# Tuning a nanobody against 7-carboxy-7-deazaguanine synthase

The target is 7-carboxy-7-deazaguanine synthase from a Chthoniobacterales bacterium.

Target sequence (possibly one domain of the protein): MRYPLAPNPIFWTIQGEGHLRGQQMCFVRLAGCSVGCPGCDTDYRKQEMATPEEIAARADAIVPANARERWVWLTGGEPTDHKLPELIAALRERRFSIALATSGHREVVAEVDWLSVSPHHPEKWVQLSGSEVKIVPGLNGFGIEDFRKARPDEQTQFVYRFVQPLSIGKQEDAESLRTCLEFLRGEPEWRLSRQDHHYWNVA

Starting nanobody, numbered sequentially rather than by an antibody scheme: EVQLVESGGGLVQPGGSLRLSCVGSGRSSIILDQGWYRQAPGQEPEFLARIGELDFTKYADSVKGRFTISRDLAKSTVYLQMDYLKPEDTAVYYCNALIKRTFRLAWGQGTQVTVSS

Modelled complex:
């Protein structure tokens, strides 16, 4: 099987979001997204195609020799638009731990070590369990309560729950941040996530 | 594969108490968060309680102060202590568990609780 790759598809960096914030890891960015988010900046017209073994070899080649953690952050457009088991198996043969980032518009059928769900549309959110959920107030015009009305917290199961301010480019939206902070005053189970890689100048 | 079996349901008078148990079998070391839900005929399932890492607990407002979730990881068992039961608590009670790696929910088959005046 061959997978379309986003531009600059495979690189070593620091995770800026969620529970794994601060963890160094390999990002693998697949192209293709059926979610249709406004403001998506991925250019799909120049798609490189690669096999699972080619992707795994490229990821392996960029891991620093003394890295104690070998993570792949599988992301891009929407990784669940692709059949992932072959790719995940190839990455595991290279001794990677697998984190999958998804909008949750498809049920995840692959086994992964970390499942990060960031729903983009309340009515298209079907992956209701995972390691973490990140809700972004203002994303596609939806607020926190739009997601929680569609999927009440009690009908989902995530180990960690985040609200994350919307960013436009590298700029965090002040109103979205204010919304997150106000929400958190009443919700001690939830945590703040920020896109810290924007402030670290690693992206 | 994890299988969950609820027990401890039955008939109880209003104001009474019951303790439900949910025993997991299979590879119980891969169980993350566990919870209790209930469903009365013709109604949507209702969340009751959840217990997670470091025994963090959460309760629905409708049962807070009357229901207590706990677990014994060595026995792969989660409990729901239900006190001051009311006729409105009549339902089938289900446990579930979030399974590591698949991140799917395993559900039990349910146990009937009937609170009859």
């Amino acid at each position: 099987m061959r997978y379309p790759l986003a531009p600059n598809p495979i690189f070593w960096t620091i995770q800026g979001e969620g529970h794994l914030r601060g963890q160094q890891m390999c990002f693998v960015r697949l192209a293709g997204c059926s979610v249709g988010c406004p403001g998506c900046d991925t250019d799909y017209r120049k798609q490189e195609m690669a096999t699972p073994e080619e992707i795994a070899a490229r990821a392996d080649a960029i891991v620093p020799a003394n890295a104690r953690e070998r993570w792949v952050w599988l992301t891009g457009g929407e990784p669940t638009d692709h059949k992932l088991p072959e790719l995940i198996a190839a990455l595991r043969e290279r001794r990677f731990s697998i984190a999958l980032a998804t909008s949750g518009h498809r049920e995840v059928v692959a086994e992964v070590d970390w499942l990060s769900v960031s729903p983009h549309h309340p009515e298209k959110w079907v992956q209701l369990s995972g390691s973490e959920v990140k809700i972004v107030p203002g994303l596609n015009g939806f607020g926190i309560e739009d997601f929680r009305k569609a999927r009440p917290d009690e009908q989902t199961q995530f180990v960690y729950r985040f609200v994350q301010p919307l960013s436009i480019g590298k700029q965090e939206d002040a109103e979205s941040l204010r919304t997150c902070l106000e929400f958190l005053r009443g919700e001690p189970e939830w945590r703040l996530s920020r896109q810290d890689h924007h402030y670290w100048n690693v992206a | 594969e994890v299988q969950l079996v609820e027990s401890g349901g039955g008939l109880v008078q209003p104001g009474g108490s019951l303790r439900l148990s949910c025993v997991g079998s299979g590879r119980s070391s891969i169980i993350l968060d566990q919870g209790w839900y209930r469903q009365a005929p013709g109604q949507e399932p209702e969340f009751l309680a959840r217990i997670g890492e470091l025994d963090f607990t959460k309760y629905a407002d409708s049962v807070k102060g009357r229901f207590t979730i706990s677990r014994d990881l060595a026995k792969s068992t989660v409990y729901l202590q239900m006190d001051y039961l009311k006729p409105e608590d009549t339902a089938v009670y289900y446990c579930n568990a979030l399974i590591k790696r698949t991140f799917r929910l395993a559900w039990g088959q349910g146990t009937q609780v009937t609170v009859s005046s």

Nothing here has been measured in a lab: all structures and effects on binding are a model's predictions.

## Trial 1: D33L

With D33L in CDR1, the nanobody is expected to be a much stronger binder. The original aspartate only grazes target residues Q157, F158 and V159, whereas leucine settles against that whole stretch. The likely reason is that this largely nonpolar patch suits a hydrocarbon side chain better than a charge that prefers to stay in water.

Nearby contacts shift too. Binder Y37 and R50 gain hydrogen bonds to target Q157, binder N96 loses its own, and binder L98 comes to rest against the same glutamine. Farther off, binder F103 loses contact with target D113. This design becomes the running best.

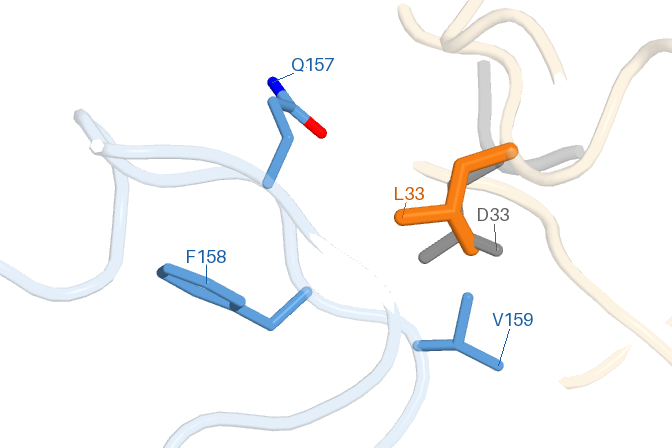
D33L, with the old side chain in gray, the new one in orange, and target residues Q157, F158 and V159 in blue. Each close-up shows one of several predicted models, with close polar atoms joined by dashes; the description keeps to bonds found in a majority of the models.

## Trial 2: R101S

R101S changes CDR3, and the modelled interface deteriorates. Arginine forms a salt bridge with target D113 and a backbone-to-backbone hydrogen bond with target V112, although it sits near the like charge of target R92. Serine keeps neither bond and just brushes target E111 and V112.

Removing the repulsion apparently does not make up for these losses, even with binder F103 back against target D113. A larger side chain may help hold the backbone in place. The running best keeps R101.

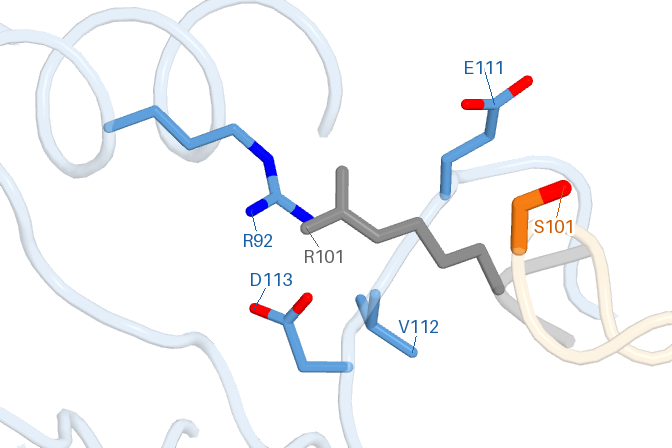
R101S beside target residues R92, E111, V112 and D113.

## Trial 3: L33E, K58V, R101W and F103T

Combining L33E in CDR1, K58V in CDR2, and R101W and F103T in CDR3 is expected to give a much weaker binder. The model cannot place this variant reliably, so only the old contacts offer clues.

L33E returns a negative charge to the position facing target F158 and V159. K58V and R101W remove the charges that pair with target E189 and D113, respectively. F103T takes away a ring nestled among target V112, W114, L115, G130 and S131. Any of these could contribute, and none is kept.

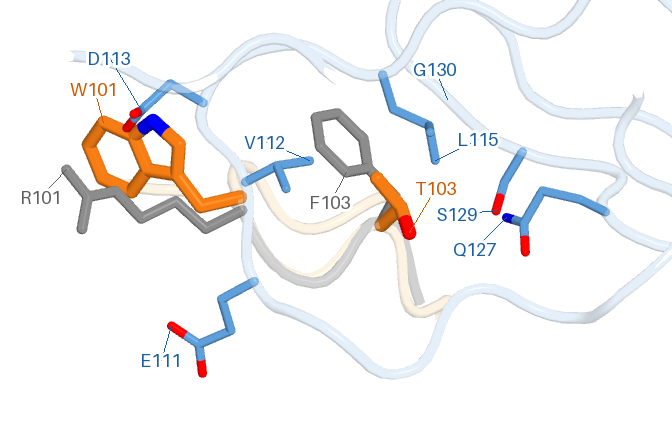
F103T and R101W, laid onto the earlier design's pose, near target residues including V112, D113, L115 and G130.

## Trial 4: L33N, N96K, L98W and R104Q

The modelled interface deteriorates sharply when L33N joins the CDR3 substitutions N96K, L98W and R104Q. No dependable bound structure emerges.

In the running best, binder L33, N96 and L98 all lie around target Q157. Adding polarity, charge and bulk there at once may spoil a close fit. R104Q also removes the charge behind a salt bridge to target E107. The effects cannot be separated, and the running best stands.

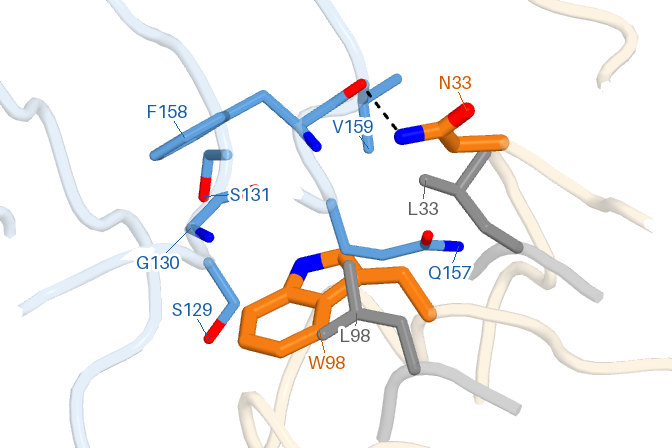
L33N and L98W with target residues S129 to S131 and Q157 to V159.

## Trial 5: R101Y and L105V

Carrying R101Y and L105V in CDR3, the design is expected to be a stronger binder. Tyrosine preserves the backbone hydrogen bond with target V112 and lies against target D113 in place of the salt bridge. The repulsion from target R92 disappears, and binder F103 regains contact with D113. At position 105, valine rests on target Q157 as leucine did.

Tyrosine plausibly offers what serine could not, shedding the positive charge while keeping the backbone paired. Since the substitutions arrive together, however, neither can take the credit alone. Both enter the running best.

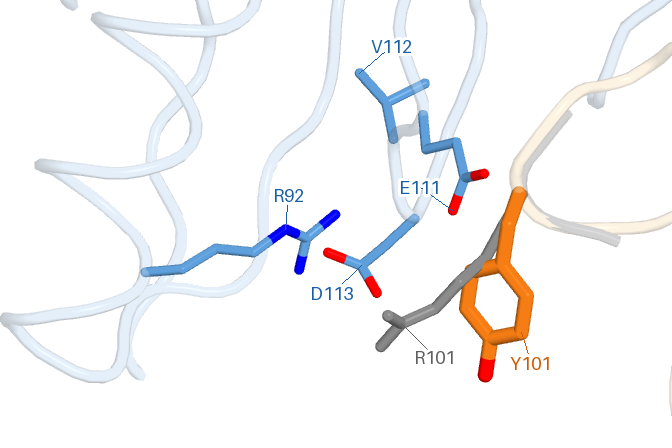
R101Y beside target residues R92, E111, V112 and D113.

## Trial 6: L33W

L33W puts tryptophan into CDR1, and the modelled interface deteriorates severely. Despite its size, tryptophan keeps the contact with target Q157 but gives up those with F158 and V159. Binder R50 also loses a hydrogen bond to the backbone of target T156, and binder F56 comes away from target E189.

These more distant losses suggest that the ring is too bulky and shifts the nanobody. Being hydrophobic is apparently not enough here, and L33 stays.

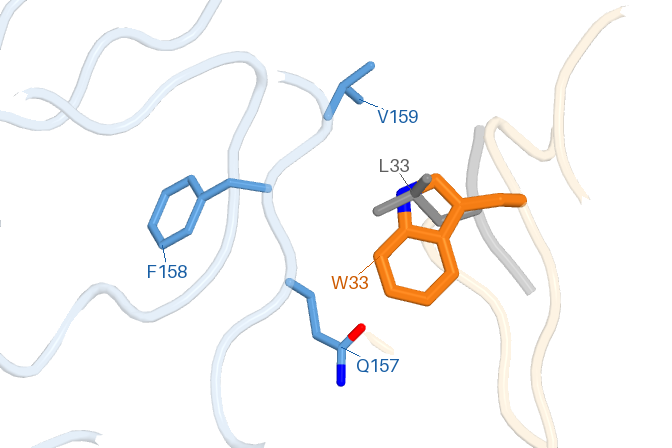
L33W with target residues Q157, F158 and V159.

## Trial 7: F103L

The CDR3 substitution F103L is expected to make a much weaker binder. Phenylalanine fits between two target segments, touching V112 to L115 on one and G130 and S131 on the other. Leucine retains W114, L115, G130 and a backbone hydrogen bond to target S129, but lets go of V112, D113 and S131.

Binder Y101 also loses its backbone bond with target V112. The broad, flat ring probably fills this site and steadies the neighbouring loop better than leucine can. The running best keeps F103.

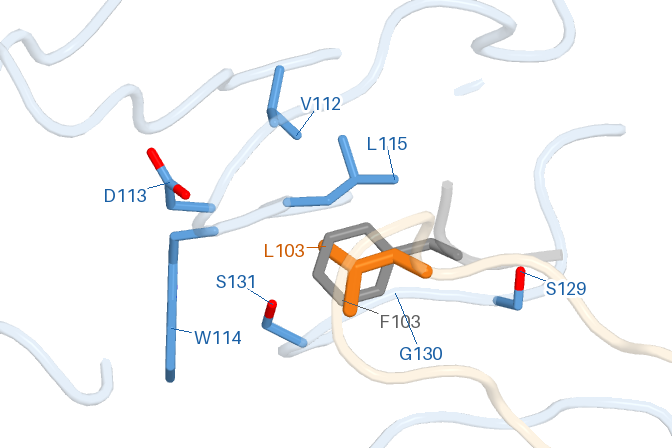
F103L among target residues V112 to L115 and S129 to S131.

## Trial 8: Y101Q and F103L

When Y101Q accompanies F103L, the modelled interface again deteriorates greatly. Glutamine only skims target E111 and V112, without tyrosine's backbone bond to V112 or its contact with D113. Binder T102 parts from target E111.

Leucine does reach target V112 this time, but still misses D113 and S131. Because F103L is so costly by itself, glutamine's share of the damage is unclear. Neither substitution is carried forward.

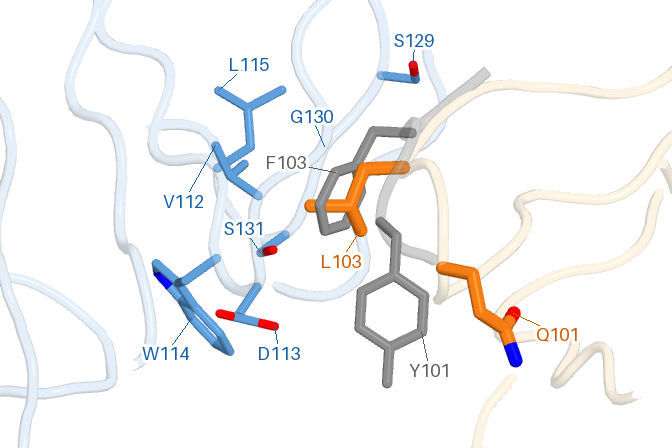
F103L and Y101Q with target residues V112 to L115 and S129 to S131.

## Trial 9: I31A and R104K

With I31A in CDR1 and R104K in CDR3, predicted binding is essentially unchanged. Neither isoleucine nor alanine at position 31 has a lasting contact with the target. Binder R104, earlier paired with target E107, only brushes target V109 in the running best, and lysine finds no steady partner.

Binder Y101 picks up a contact with target E111, to no evident benefit. Both positions seem to tolerate these modest changes, and the running best stays as it is.

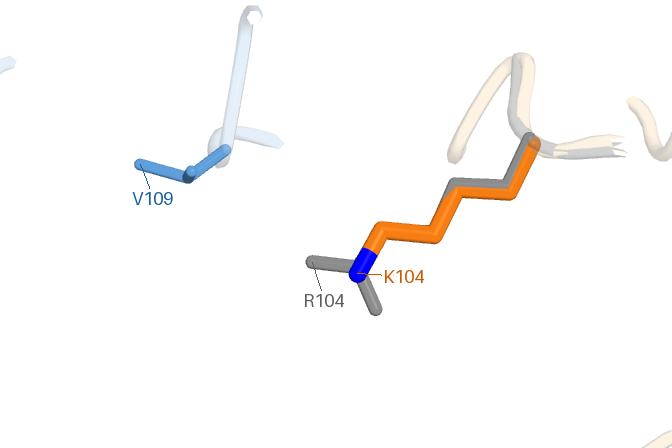
R104K near target residue V109.

## Trial 10: L33F and L98N

Pairing L33F with L98N is expected to yield a far weaker binder, with no reliable placement on the target. Both original leucines lean on target Q157, and L33 also covers target F158 and V159.

Phenylalanine may be too bulky at position 33, as tryptophan seems to be, while asparagine strips nonpolar surface from position 98. Either could be responsible, and both leucines remain.

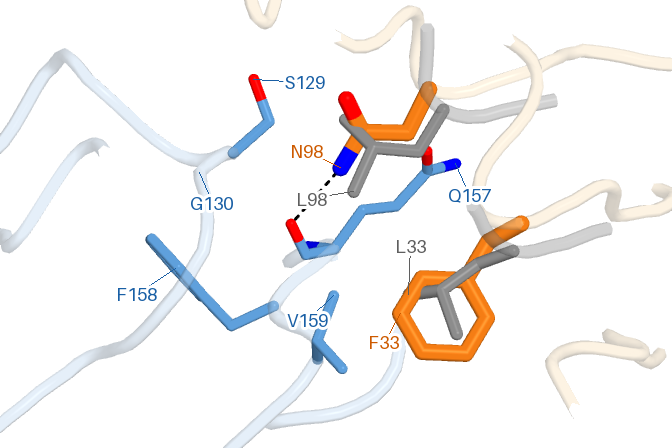
L33F and L98N with target residues S129, G130 and Q157 to V159.

## Trial 11: L33H, N96Q, L98Y and Y101H

L33H, N96Q, L98Y and Y101H go in together, and the modelled interface deteriorates steeply. The bound arrangement is too uncertain to read new contacts from.

The first three substitutions reshape the surface around target Q157, with polar rings replacing both leucines. The fourth changes the residue that meets target V112 and D113. Crowding around Q157 is a plausible cause, though it is not isolated. The variant is dropped.

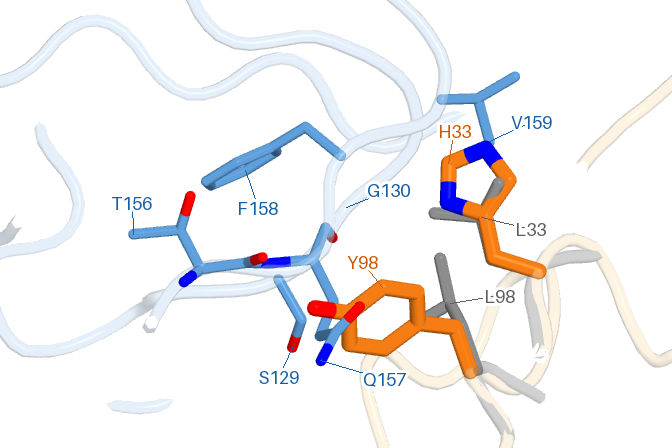
L98Y and L33H, laid onto the earlier design's pose, with target residues S129, G130 and T156 to V159.

## Trial 12: I30S, E53F, I99L and F103H

A design with I30S, E53F, I99L and F103H, spanning all three CDRs, is expected to be a much weaker binder. Positions 30 and 99 make no stable target contact before or after. E53F trades a hydrogen bond to target Y160 for a glancing touch, and binder R50 loses its bond to the backbone of target T156.

Histidine at 103 keeps much of phenylalanine's footprint, losing target D113 and exchanging close packing against target S131 for a hydrogen bond. The site may prefer a nonpolar ring even when a polar one finds a partner, but the other substitutions cloud that reading. The running best is retained.

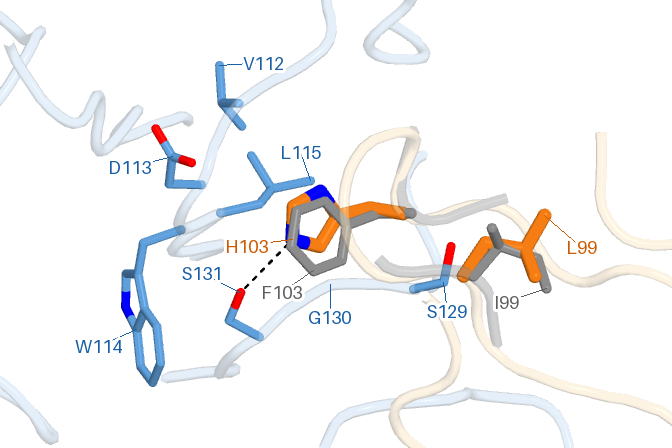
F103H and I99L with target residues V112 to L115 and S129 to S131.

## Trial 13: L33N, R50D, F56R and F103I

The modelled interface deteriorates heavily under L33N, R50D, F56R and F103I, and the model settles on no clear complex.

In CDR2, R50D replaces an arginine that hydrogen-bonds to target Q157 and the backbone of T156, while F56R replaces a ring lying against target E189. The new charges look complementary to target R161 and E189, respectively. Any such benefit fails to rescue a variant that also gives up L33 and F103, and nothing is kept.

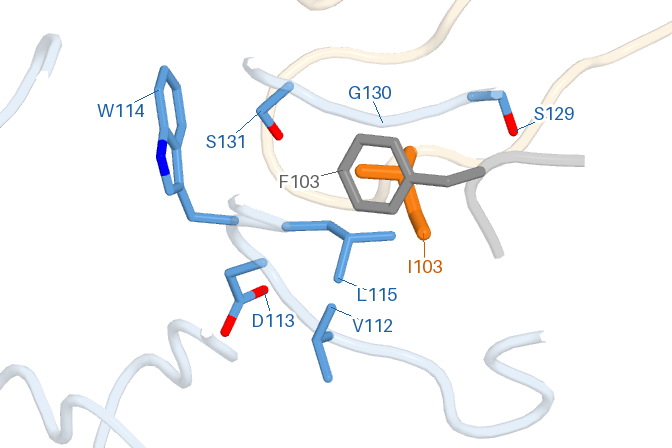
F103I among target residues V112 to L115 and S129 to S131.

## Trial 14: L32F, N96H, L98F and F103L

L32F in CDR1, together with N96H, L98F and F103L, is expected to produce a far weaker binder. Its position on the target is unresolved.

Rings replace binder L32, which rests on target V159, and binder N96 and L98, which sit by target Q157. They may crowd that surface, but F103L alone causes a large drop, so this trial says little about them. The running best carries on.

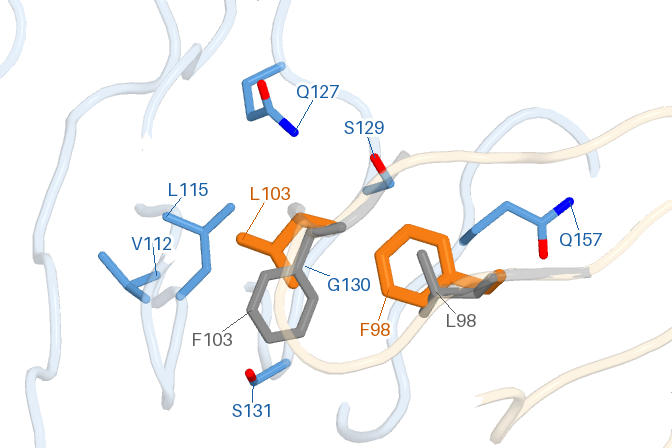
F103L and L98F, laid onto the earlier design's pose, near target residues including V112, L115, S131 and Q157.

## Trial 15: I30S, G52A, L54D and T57I

With I30S in CDR1 and G52A, L54D and T57I in CDR2, the modelled interface improves. None of the original residues touches the target consistently. Afterwards, A52 lightly meets target V159 and D54 grazes target Y160, while S30 and I57 still have no steady partner. Binder E53 actually loses its hydrogen bond to Y160.

The contacts do not explain the gain, though a subtle change in loop shape is possible. All four substitutions join the running best.

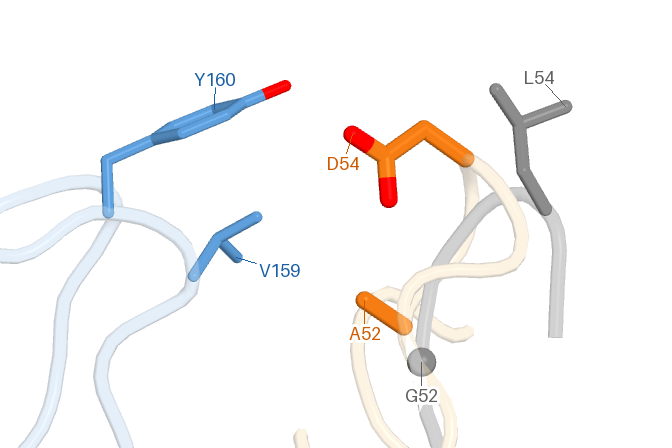
L54D and G52A near target residues V159 and Y160.

## Trial 16: L33F and F103E

After L33F and F103E, the nanobody is expected to be a much weaker binder, and no trustworthy complex is predicted. Glutamate puts a charge where phenylalanine lay against target V112, W114 and L115, which is probably costly. L33F again brings a ring to the position facing target Q157 to V159. Their separate effects are unknown, and neither is adopted.

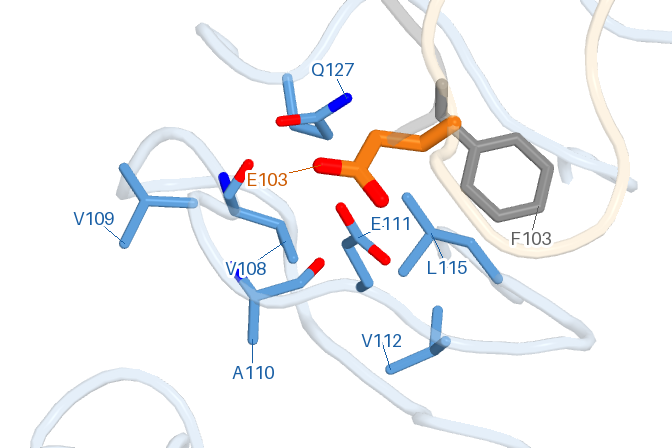
F103E with target residues V108 to V112, L115 and Q127.

## The resulting design

The best design overall comes from trial 15 and carries I30S, D33L, G52A, L54D, T57I, R101Y and L105V. It is expected to be a much stronger binder than the starting nanobody, and its interface is predicted with confidence.

Final sequence: EVQLVESGGGLVQPGGSLRLSCVGSGRSSSILLQGWYRQAPGQEPEFLARIAEDDFIKYADSVKGRFTISRDLAKSTVYLQMDYLKPEDTAVYYCNALIKYTFRVAWGQGTQVTVSS

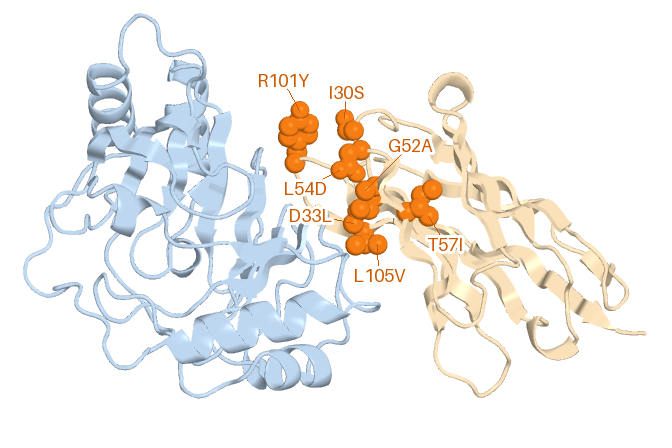
The whole final complex, with the target in pale blue, the binder in pale orange, and side chains that differ from the start as orange spheres.

## What this target wants from a binder

The predictions favor two nonpolar anchors of different shapes. One is leucine at binder position 33, against target Q157 to V159, where it far outperforms both aspartate and tryptophan. The other is phenylalanine at 103, between target V112 to L115 and S129 to S131, where even leucine falls well short. At binder position 101, they favor a residue that preserves the backbone bond with target V112, as arginine and tyrosine do.

The supporting contacts are less directly tested. The favored design surrounds target Q157 with aliphatic L98 and V105 and a hydrogen bond from framework Y37, while binder L32 adds nonpolar cover for target V159. Binder Y37 and F47 meet target E154, and binder R50 bonds to the backbone of target T156. Positive charges at binder K58 and R104 pair with target E189 and E107, though the latter pairing comes and goes.

The predictions argue against charge or great bulk at 33, giving up the phenyl ring at 103, and shrinking 101 to serine. Larger residues at 96 and 98 also fare poorly, but only ever appear alongside other suspect substitutions. The room for change seems to lie at the edges of the interface, in CDR1 and CDR2 positions that have little contact with the target.